The target is the antitoxin EndoAI, a CopG family transcriptional regulator from Bacillota. The site, made of helices and loops, pairs acidic side chains with a tyrosine-rich C-terminal region.

Target sequence: MVTLEQKLQQEVIGSCEIAEKEYGCNMTRFLETINRFGIVRTAQEIFRKGRTSDCFNKLVEARVLELTMEATIVKAQYAELFTDEEVNYCYDLLCEKGYY

Starting antibody Fv: VH: EVQLQESGPSLVKPSQTLSLTCSVTGDDYGYSVMSWIRKFPGNKLEYMGYIKGDGNTFYHPSLKSRISITRDTSKNQYYLQLNSVTTEDTATYYCARGIYPYWGQGTSVTVSS VL: DIVLTQSPATLSVTPGDSVSLSCRASQSVRTRLHWYQQKSHESPRLLIKYASERMSGIPSRFSGSGSGTDFTLSINSVETEDFGMYFCQQLFQPPLTFGGGTKLEIK

Predicted structure:
Amino acid sequence: MVTLEQKLQQEVIGSCEIAEKEYGCNMTRFLETINRFGIVRTAQEIFRKGRTSDCFNKLVEARVLELTMEATIVKAQYAELFTDEEVNYCYDLLCEKGYY
Amino acid sequence: EVQLQESGPSLVKPSQTLSLTCSVTGDDYGYSVMSWIRKFPGNKLEYMGYIKGDGNTFYHPSLKSRISITRDTSKNQYYLQLNSVTTEDTATYYCARGIYPYWGQGTSVTVSS
Amino acid sequence: DIVLTQSPATLSVTPGDSVSLSCRASQSVRTRLHWYQQKSHESPRLLIKYASERMSGIPSRFSGSGSGTDFTLSINSVETEDFGMYFCQQLFQPPLTFGGGTKLEIK
Repeated sequence: MVTLEQKLQQEVIGSCEIAEKEYGCNMTRFLETINRFGIVRTAQEIFRKGRTSDCFNKLVEARVLELTMEATIVKAQYAELFTDEEVNYCYDLLCEKGYY
Repeated sequence: EVQLQESGPSLVKPSQTLSLTCSVTGDDYGYSVMSWIRKFPGNKLEYMGYIKGDGNTFYHPSLKSRISITRDTSKNQYYLQLNSVTTEDTATYYCARGIYPYWGQGTSVTVSS
Repeated sequence: DIVLTQSPATLSVTPGDSVSLSCRASQSVRTRLHWYQQKSHESPRLLIKYASERMSGIPSRFSGSGSGTDFTLSINSVETEDFGMYFCQQLFQPPLTFGGGTKLEIK
């Protein structure tokens, strides 16, 4: 049975592959970190450091923010994996960039 | 800074199609979510729907059969089309960049014979 | 659809009074709830994002609290410029919905 965390992880990995193929993103380190620690721990470390996921700015400029980890995490189905502060951080970034 | 301006007819007859334009000045507007919201007499607000930067749309289920939100990125304009209007569609219509801080001025539309 | 119920519908006060406006959601929206002010002949203005985070330039007499289903907008010492409509909006899931509004008017 696929857990909610595993579902989130597969969706983010799929988006990274598209970002690499279509937009020339380098997702190698991000994907390695996800494979090692899982998507939830990886995302939380990024948020704790006040960063964005790899290639975020290029994906902003290409107008495909749906491919970002941040845009995936804010979906209602994944909200229980994160604190409200963490989800709101992502949502606020996306609103600032006009995605929301 | 961002500026939004709605334009279109102020009077539409029942059964006709309401067509409104949101003209945008400032940077980054061709890449933003653009929303349409209306305010009915009596001060009730309805979020009608939006178009995302990738062109995908979301419509309020009650309007889905009659609404179309589109854009022309070369003109930095966004469009609302609402088919088969009735007097219940009388409202002030707003466009908004994202879902907060940049709302247009609003345009009043009356649906009447 | 997530229904937001605002109360009271109308609140008549004298400048200097302190007031609380309520917004209740039909299901949890966690903290994804915004508060707007709309004065006569103006577009809505975002006051509070995510239930409690005051927007830049909004006076400190405005504050928000709550999570889940029960939310409050508080105005400490109402000023004459504060009269108008106040709306809550949930951003937890589509369709995004607004409350019915509270009219703050001079007594």

All structures and outcomes here are computed predictions, with no binding measured. Antibody residues carry H: or L: for the heavy or light chain and are numbered sequentially along each, while target residues have no prefix.

At the start, the heavy chain holds the target's tail, Gly98 to Tyr100, partly through backbone hydrogen bonds. L:Arg30 and L:Lys49 form salt bridges with Asp84 and Asp92 respectively, and L:Tyr50 lies against Asn88, Tyr91 and Asp92.

## Variant 1: CDR-H3 and CDR-L3

Versus the starting design, H:I99L/L:L91F/L:Q93D is predicted to be the stronger binder. H:Leu99 keeps isoleucine's contacts with Tyr100 and also reaches Tyr91 and Cys95. L:Phe91 meets Tyr91 as leucine did, while L:Asp93 only grazes Ala76. Fuller hydrophobic packing around Tyr91 may help, though no mutation can be credited alone. All three are carried forward.

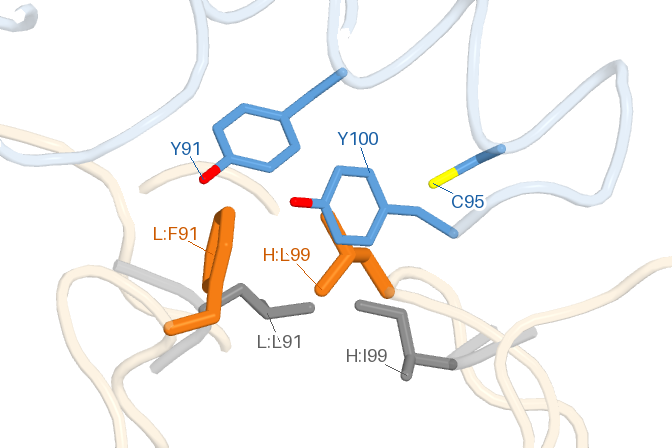
H:I99L and L:L91F near Tyr91, Cys95 and Tyr100, with old side chains gray, new ones orange and target residues blue. Throughout, dashed lines are the polar contacts of just the one model drawn; a bond that most other predictions lack is treated as absent in the text.

## Variant 2: leucine in CDR-H2

Predicted affinity for H:K52L is compromised. H:Lys52 rests against Tyr99, but with leucine the antibody cannot be placed reliably. A shorter, uncharged side chain may be a poor substitute here, and lysine stays.

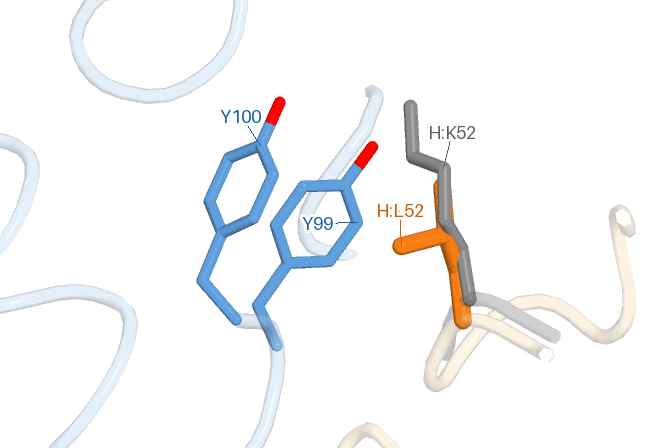
H:K52L beside Tyr99 and Tyr100.

## Variant 3: tryptophan in CDR-H2

Once H:K52W is in the sequence, affinity is expected to be lower. Tryptophan could in principle stack on Tyr99, yet no dependable binding arrangement emerges. Together with leucine, this suggests that hydrophobicity cannot replace lysine's flexible chain and charged tip.

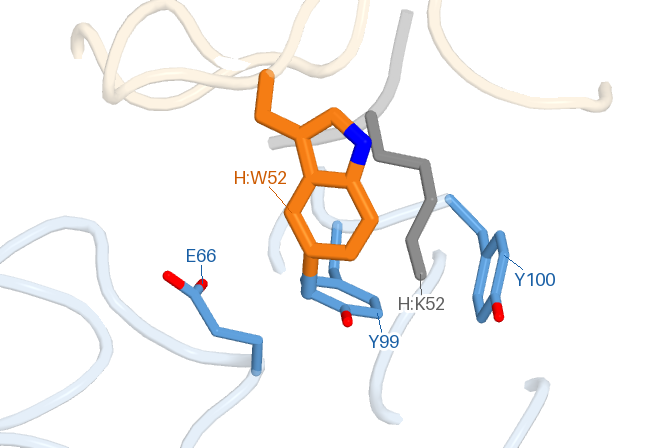
H:K52W with Glu66, Tyr99 and Tyr100.

## Variant 4: CDR-H2 and CDR-L2

The prediction classes H:D54N/L:Y50G as affinity-reducing. Asparagine removes a negative charge close to Glu66, while glycine deletes the ring that covers Asn88, Tyr91 and Asp92. Losing that ring is the likelier cost, but the mutations come together and the modelled complex is uncertain.

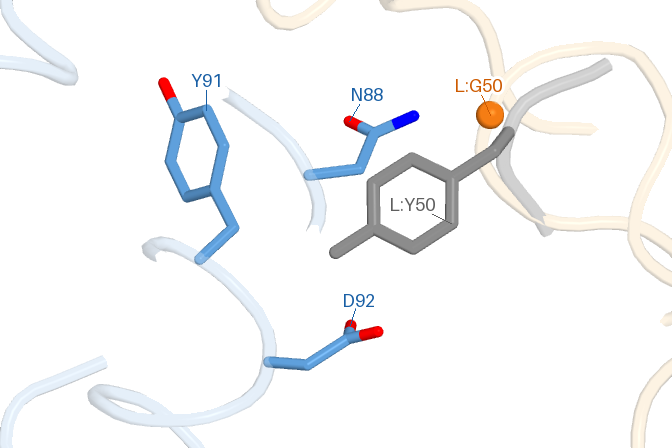
L:Y50G opposite Asn88, Tyr91 and Asp92.

## Variant 5: two isoleucines

With H:Y29I/H:L99I, the binder is predicted to perform about like the best design so far. H:Ile29 gives up tyrosine's contacts with Glu96, Lys97 and Gly98, and H:Ile99 retains Tyr100 but loses Tyr91 and Cys95. The contacts do not explain why this costs so little. Neither mutation is kept.

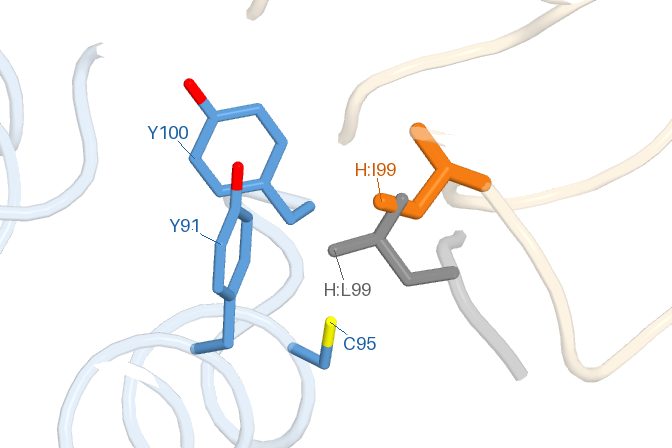
H:L99I near Tyr91, Cys95 and Tyr100.

## Variant 6: aspartate in CDR-L1

L:R30D is expected to leave the antibody far less able to bind. L:Arg30 pairs with Asp84 and donates hydrogen bonds to the backbone of Ala79 and Phe82. Aspartate can do neither and would probably repel Asp84, although the variant has no reliable structure to confirm this.

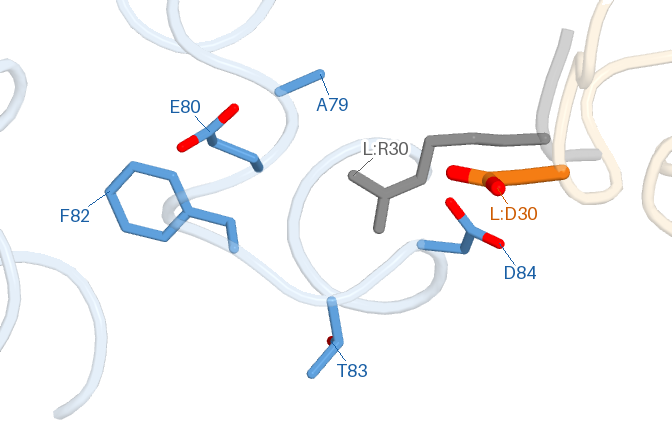
L:R30D, laid onto the earlier design's pose, near Ala79, Phe82 and Asp84.

## Variant 7: leucine in CDR-L1

Versus the best design so far, L:T31L is predicted to be a much weaker binder. L:Thr31 touches Asp84 and hydrogen-bonds to Asn88, whereas leucine leaves the antibody's placement unresolved. A larger, nonpolar side chain plausibly fits badly against these polar neighbors.

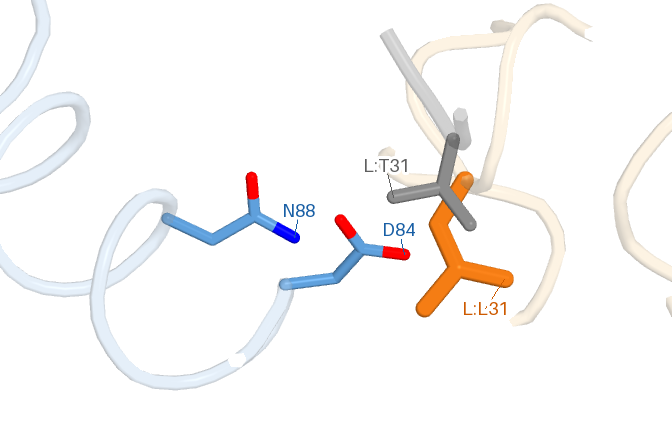
L:T31L beside Asp84 and Asn88.

## Variant 8: CDR-H1 and CDR-H2

Computed affinity for H:V33G/H:D54S is improved. H:Gly33 loses valine's contact with Tyr100 but keeps the backbone hydrogen bond to Gly98. H:Ser54 hydrogen-bonds to Glu66, where aspartate set two negative charges together. Elsewhere, H:Ser32 and H:Leu99 lose backbone bonds to the tail. Relief of repulsion may outweigh those losses, though serine is not tested alone. Both mutations are carried forward.

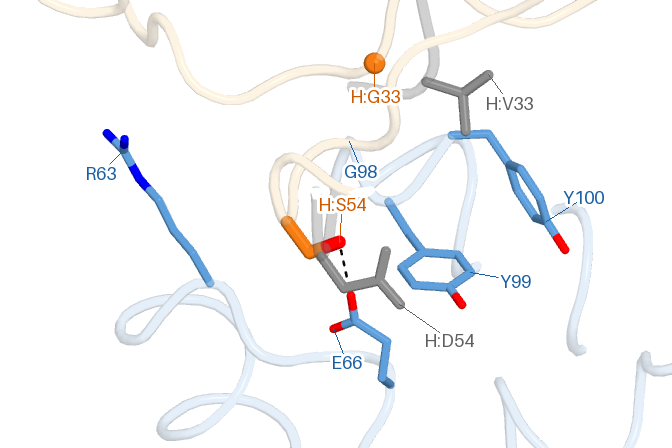
H:V33G and H:D54S with Arg63, Glu66, Gly98 and Tyr100.

## Variant 9: CDR-L1 and CDR-L3

Once L:R30Q/L:R32H/L:F91Y is in place, predicted affinity is far lower. The mutations remove the arginines that engage Asp84 and the Val74 backbone, and add a hydroxyl to the ring facing Tyr91. Lost positive charge may matter, but no trustworthy complex emerges and the effects cannot be separated.

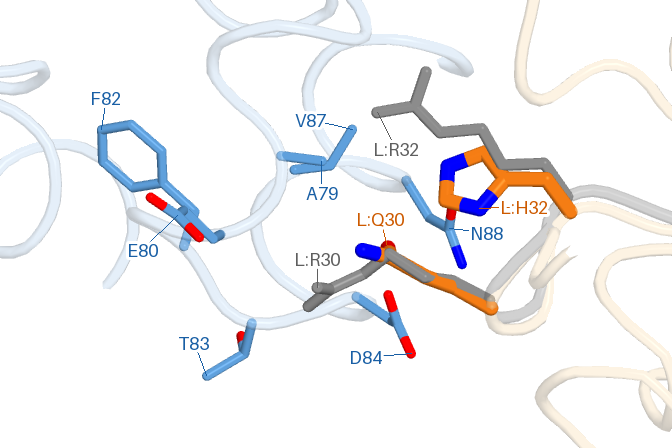
L:R30Q and L:R32H, overlaid on the earlier design's pose, near Phe82, Asp84 and Val87.

## Variant 10: arginine in CDR-H2

H:K52R is classed as affinity-enhancing in the prediction. Arginine preserves the packing and hydrogen bond that lysine now makes with Tyr99, and also reaches Glu66. Nearby, H:Ser54 gains a backbone hydrogen bond with Arg63 and contact with Val64. Given the leucine and tryptophan results, this position appears to prefer a long, positive side chain. Arginine is kept.

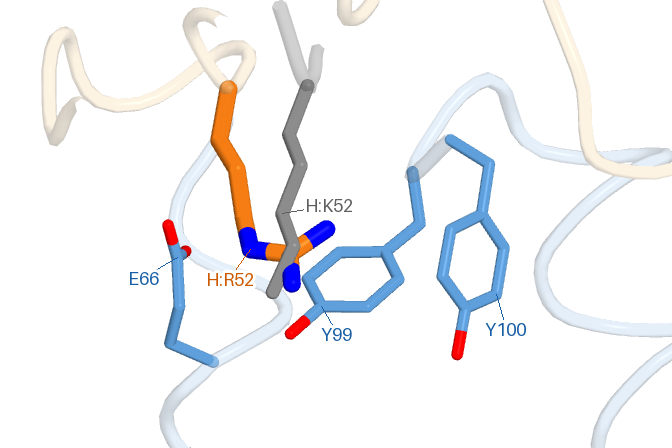
H:K52R among Glu66, Tyr99 and Tyr100.

## Variant 11: proline in CDR-H2

With H:S54P, the binder is predicted to underperform the best design so far. Proline touches Glu66 and Tyr99 but loses serine's hydrogen bonds to Glu66 and the Arg63 backbone. It has neither a hydroxyl nor a backbone NH to donate, which probably accounts for the decline.

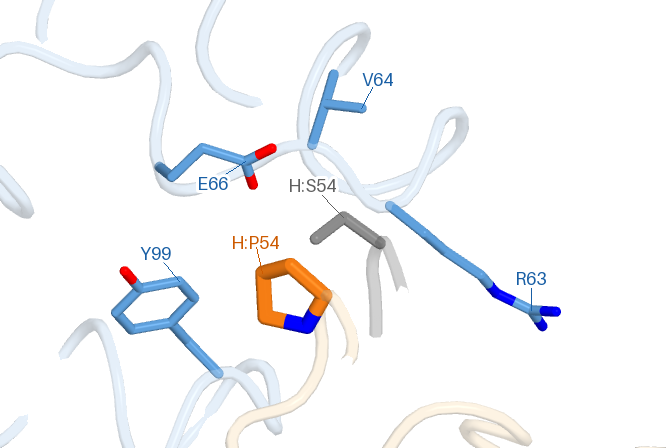
H:S54P near Arg63, Val64, Glu66 and Tyr99.

## Variant 12: arginine in CDR-H3

H:P101R is expected to leave the antibody far better able to bind. Proline makes no lasting contact with the target, whereas H:Arg101 forms a salt bridge with Asp92 and leans on Cys95. This charge pair seems to more than repay the hydrogen bonds lost from H:Tyr100 to Asp92 and from H:Arg52 to Tyr99. The mutation is carried forward.

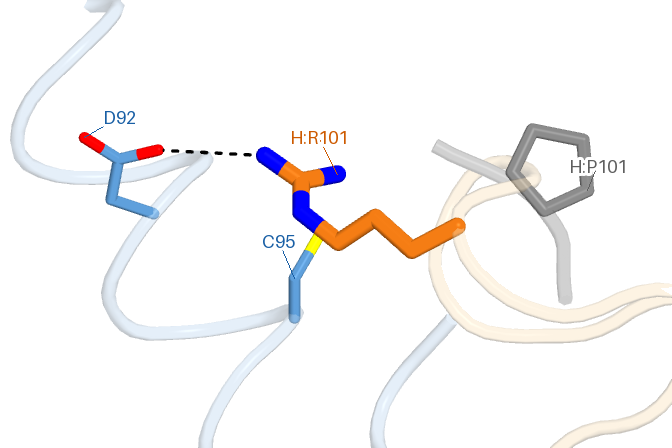
H:P101R with Asp92 and Cys95.

## Variant 13: two aromatic residues

Versus the best design so far, H:Y31W/H:L99Y is modelled as a much weaker binder. H:Trp31 meets Arg63 as tyrosine did. H:Tyr99 keeps leucine's partners and adds a hydrogen bond to the Tyr91 backbone. However, H:Arg101 loses its salt bridge and H:Gly98 its backbone bond to Tyr100, suggesting that added bulk disturbs neighboring interactions.

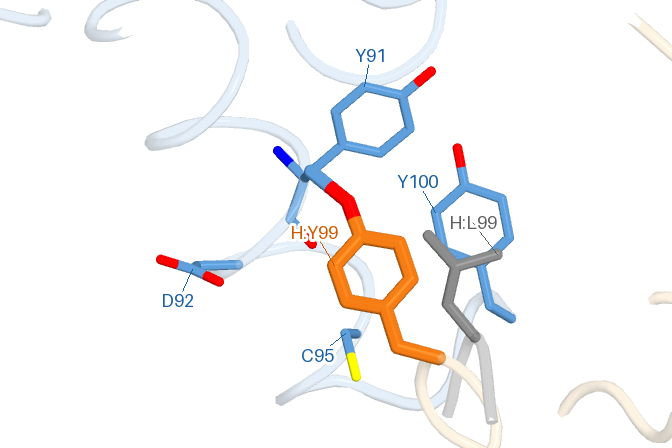
H:L99Y near Tyr91, Asp92, Cys95 and Tyr100.

## Variant 14: methionine in CDR-L1

Predicted affinity for L:R30M is reduced. Methionine still touches Ala79 but loses the Asp84 salt bridge and the hydrogen bond to the Phe82 backbone. Length alone appears insufficient, and the larger penalty for aspartate also points to a need for positive charge.

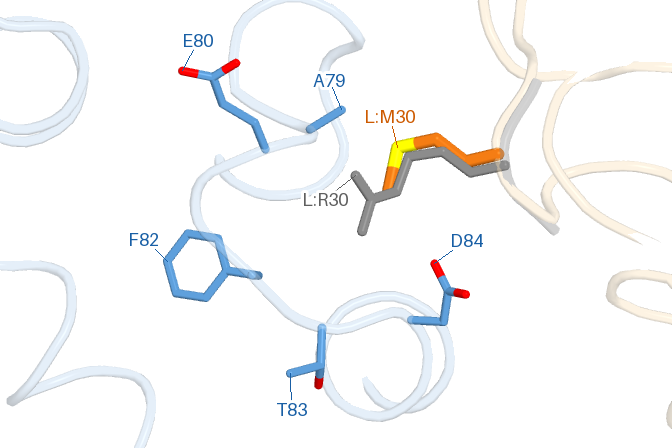
L:R30M beside Ala79, Phe82 and Asp84.

## Variant 15: valine in CDR-H3

Once H:L99V is introduced, affinity is expected to be far lower. Valine still contacts Tyr91, Cys95 and Tyr100, while L:Arg32 loses a hydrogen bond to Tyr91. The shorter side chain may fill the space less snugly, but the contacts do not account for so large a drop.

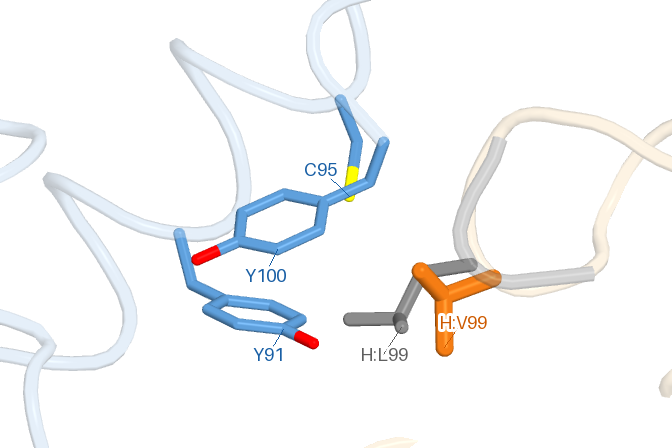
H:L99V among Tyr91, Cys95 and Tyr100.

## Variant 16: CDR-H3 and CDR-L1

The prediction classes H:L99R/L:T31A as strongly affinity-reducing. H:Arg99 keeps Cys95 and Tyr100 but loses Tyr91, and H:Arg101 no longer rests on Cys95. L:Ala31 touches Asp84 as threonine did. A charge in leucine's hydrophobic niche may be costly, though alanine could also contribute.

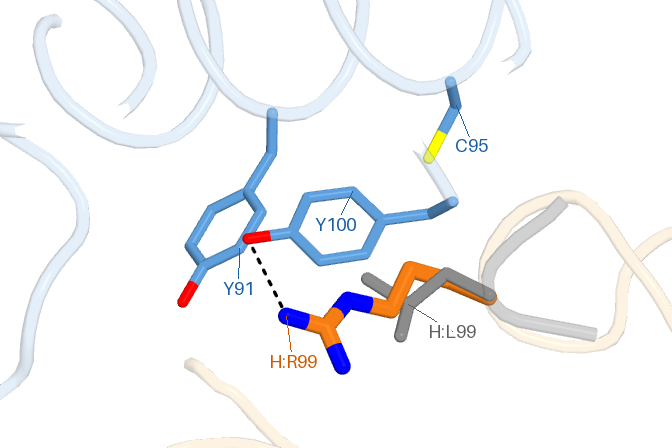
H:L99R with Tyr91, Cys95 and Tyr100.

## Variant 17: three loops

With H:N56Q/H:R97E/L:F91G, the binder is predicted to fall far below the best design so far. H:Gln56 only brushes Glu66, to which asparagine hydrogen-bonds, and H:Glu97 loses arginine's faint contact with Tyr100. L:Gly91 trades ring packing against Tyr91 for a hydrogen bond from its backbone. The H:Arg101 salt bridge also disappears, so several losses may share the blame.

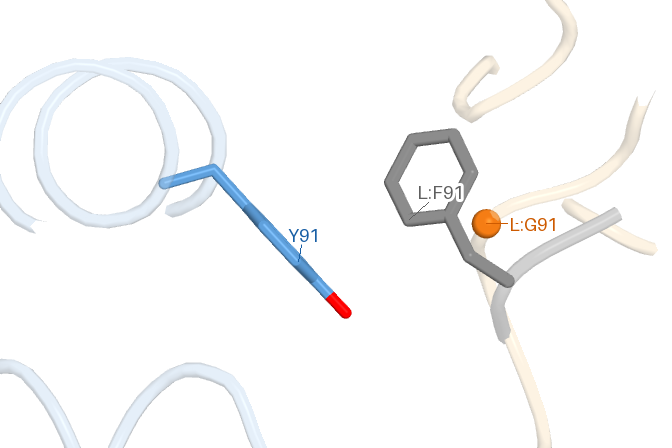
L:F91G opposite Tyr91.

## The resulting design

The best design overall is variant 12, which carries H:V33G/H:K52R/H:D54S/H:I99L/H:P101R and L:L91F/L:Q93D. It is predicted to bind far better than the starting antibody, and its interface is modelled with confidence.

Final sequence: VH: EVQLQESGPSLVKPSQTLSLTCSVTGDDYGYSGMSWIRKFPGNKLEYMGYIRGSGNTFYHPSLKSRISITRDTSKNQYYLQLNSVTTEDTATYYCARGLYRYWGQGTSVTVSS VL: DIVLTQSPATLSVTPGDSVSLSCRASQSVRTRLHWYQQKSHESPRLLIKYASERMSGIPSRFSGSGSGTDFTLSINSVETEDFGMYFCQQFFDPPLTFGGGTKLEIK

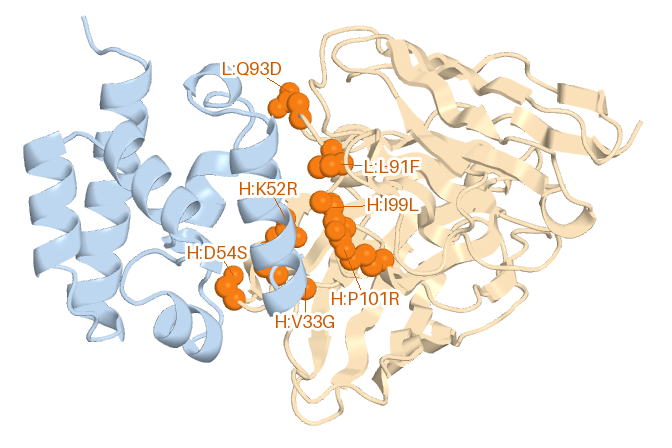
The final complex, with the target pale blue, the antibody pale orange and side chains that differ from the start as orange spheres.

The predictions favor positive side chains facing the target's aspartates: L:Arg30 at Asp84, and H:Arg101 alongside L:Lys49 at Asp92. Around Tyr91, they favor close packing from H:Leu99, L:Tyr50 and L:Phe91, with L:Arg32 also reaching the Val74 backbone. Near Glu66 and Tyr99, they prefer a long, basic residue at H:52 and a small hydrogen-bond donor at H:54, while the heavy-chain backbone holds Gly98 and Tyr100.

They disfavor removing or reversing the charge at L:30, leucine at L:31, leucine or tryptophan at H:52, proline at H:54 and valine at H:99. Tyrosine or arginine at H:99 and glycine at L:50 or L:91 also look best avoided, although each appears only alongside other mutations.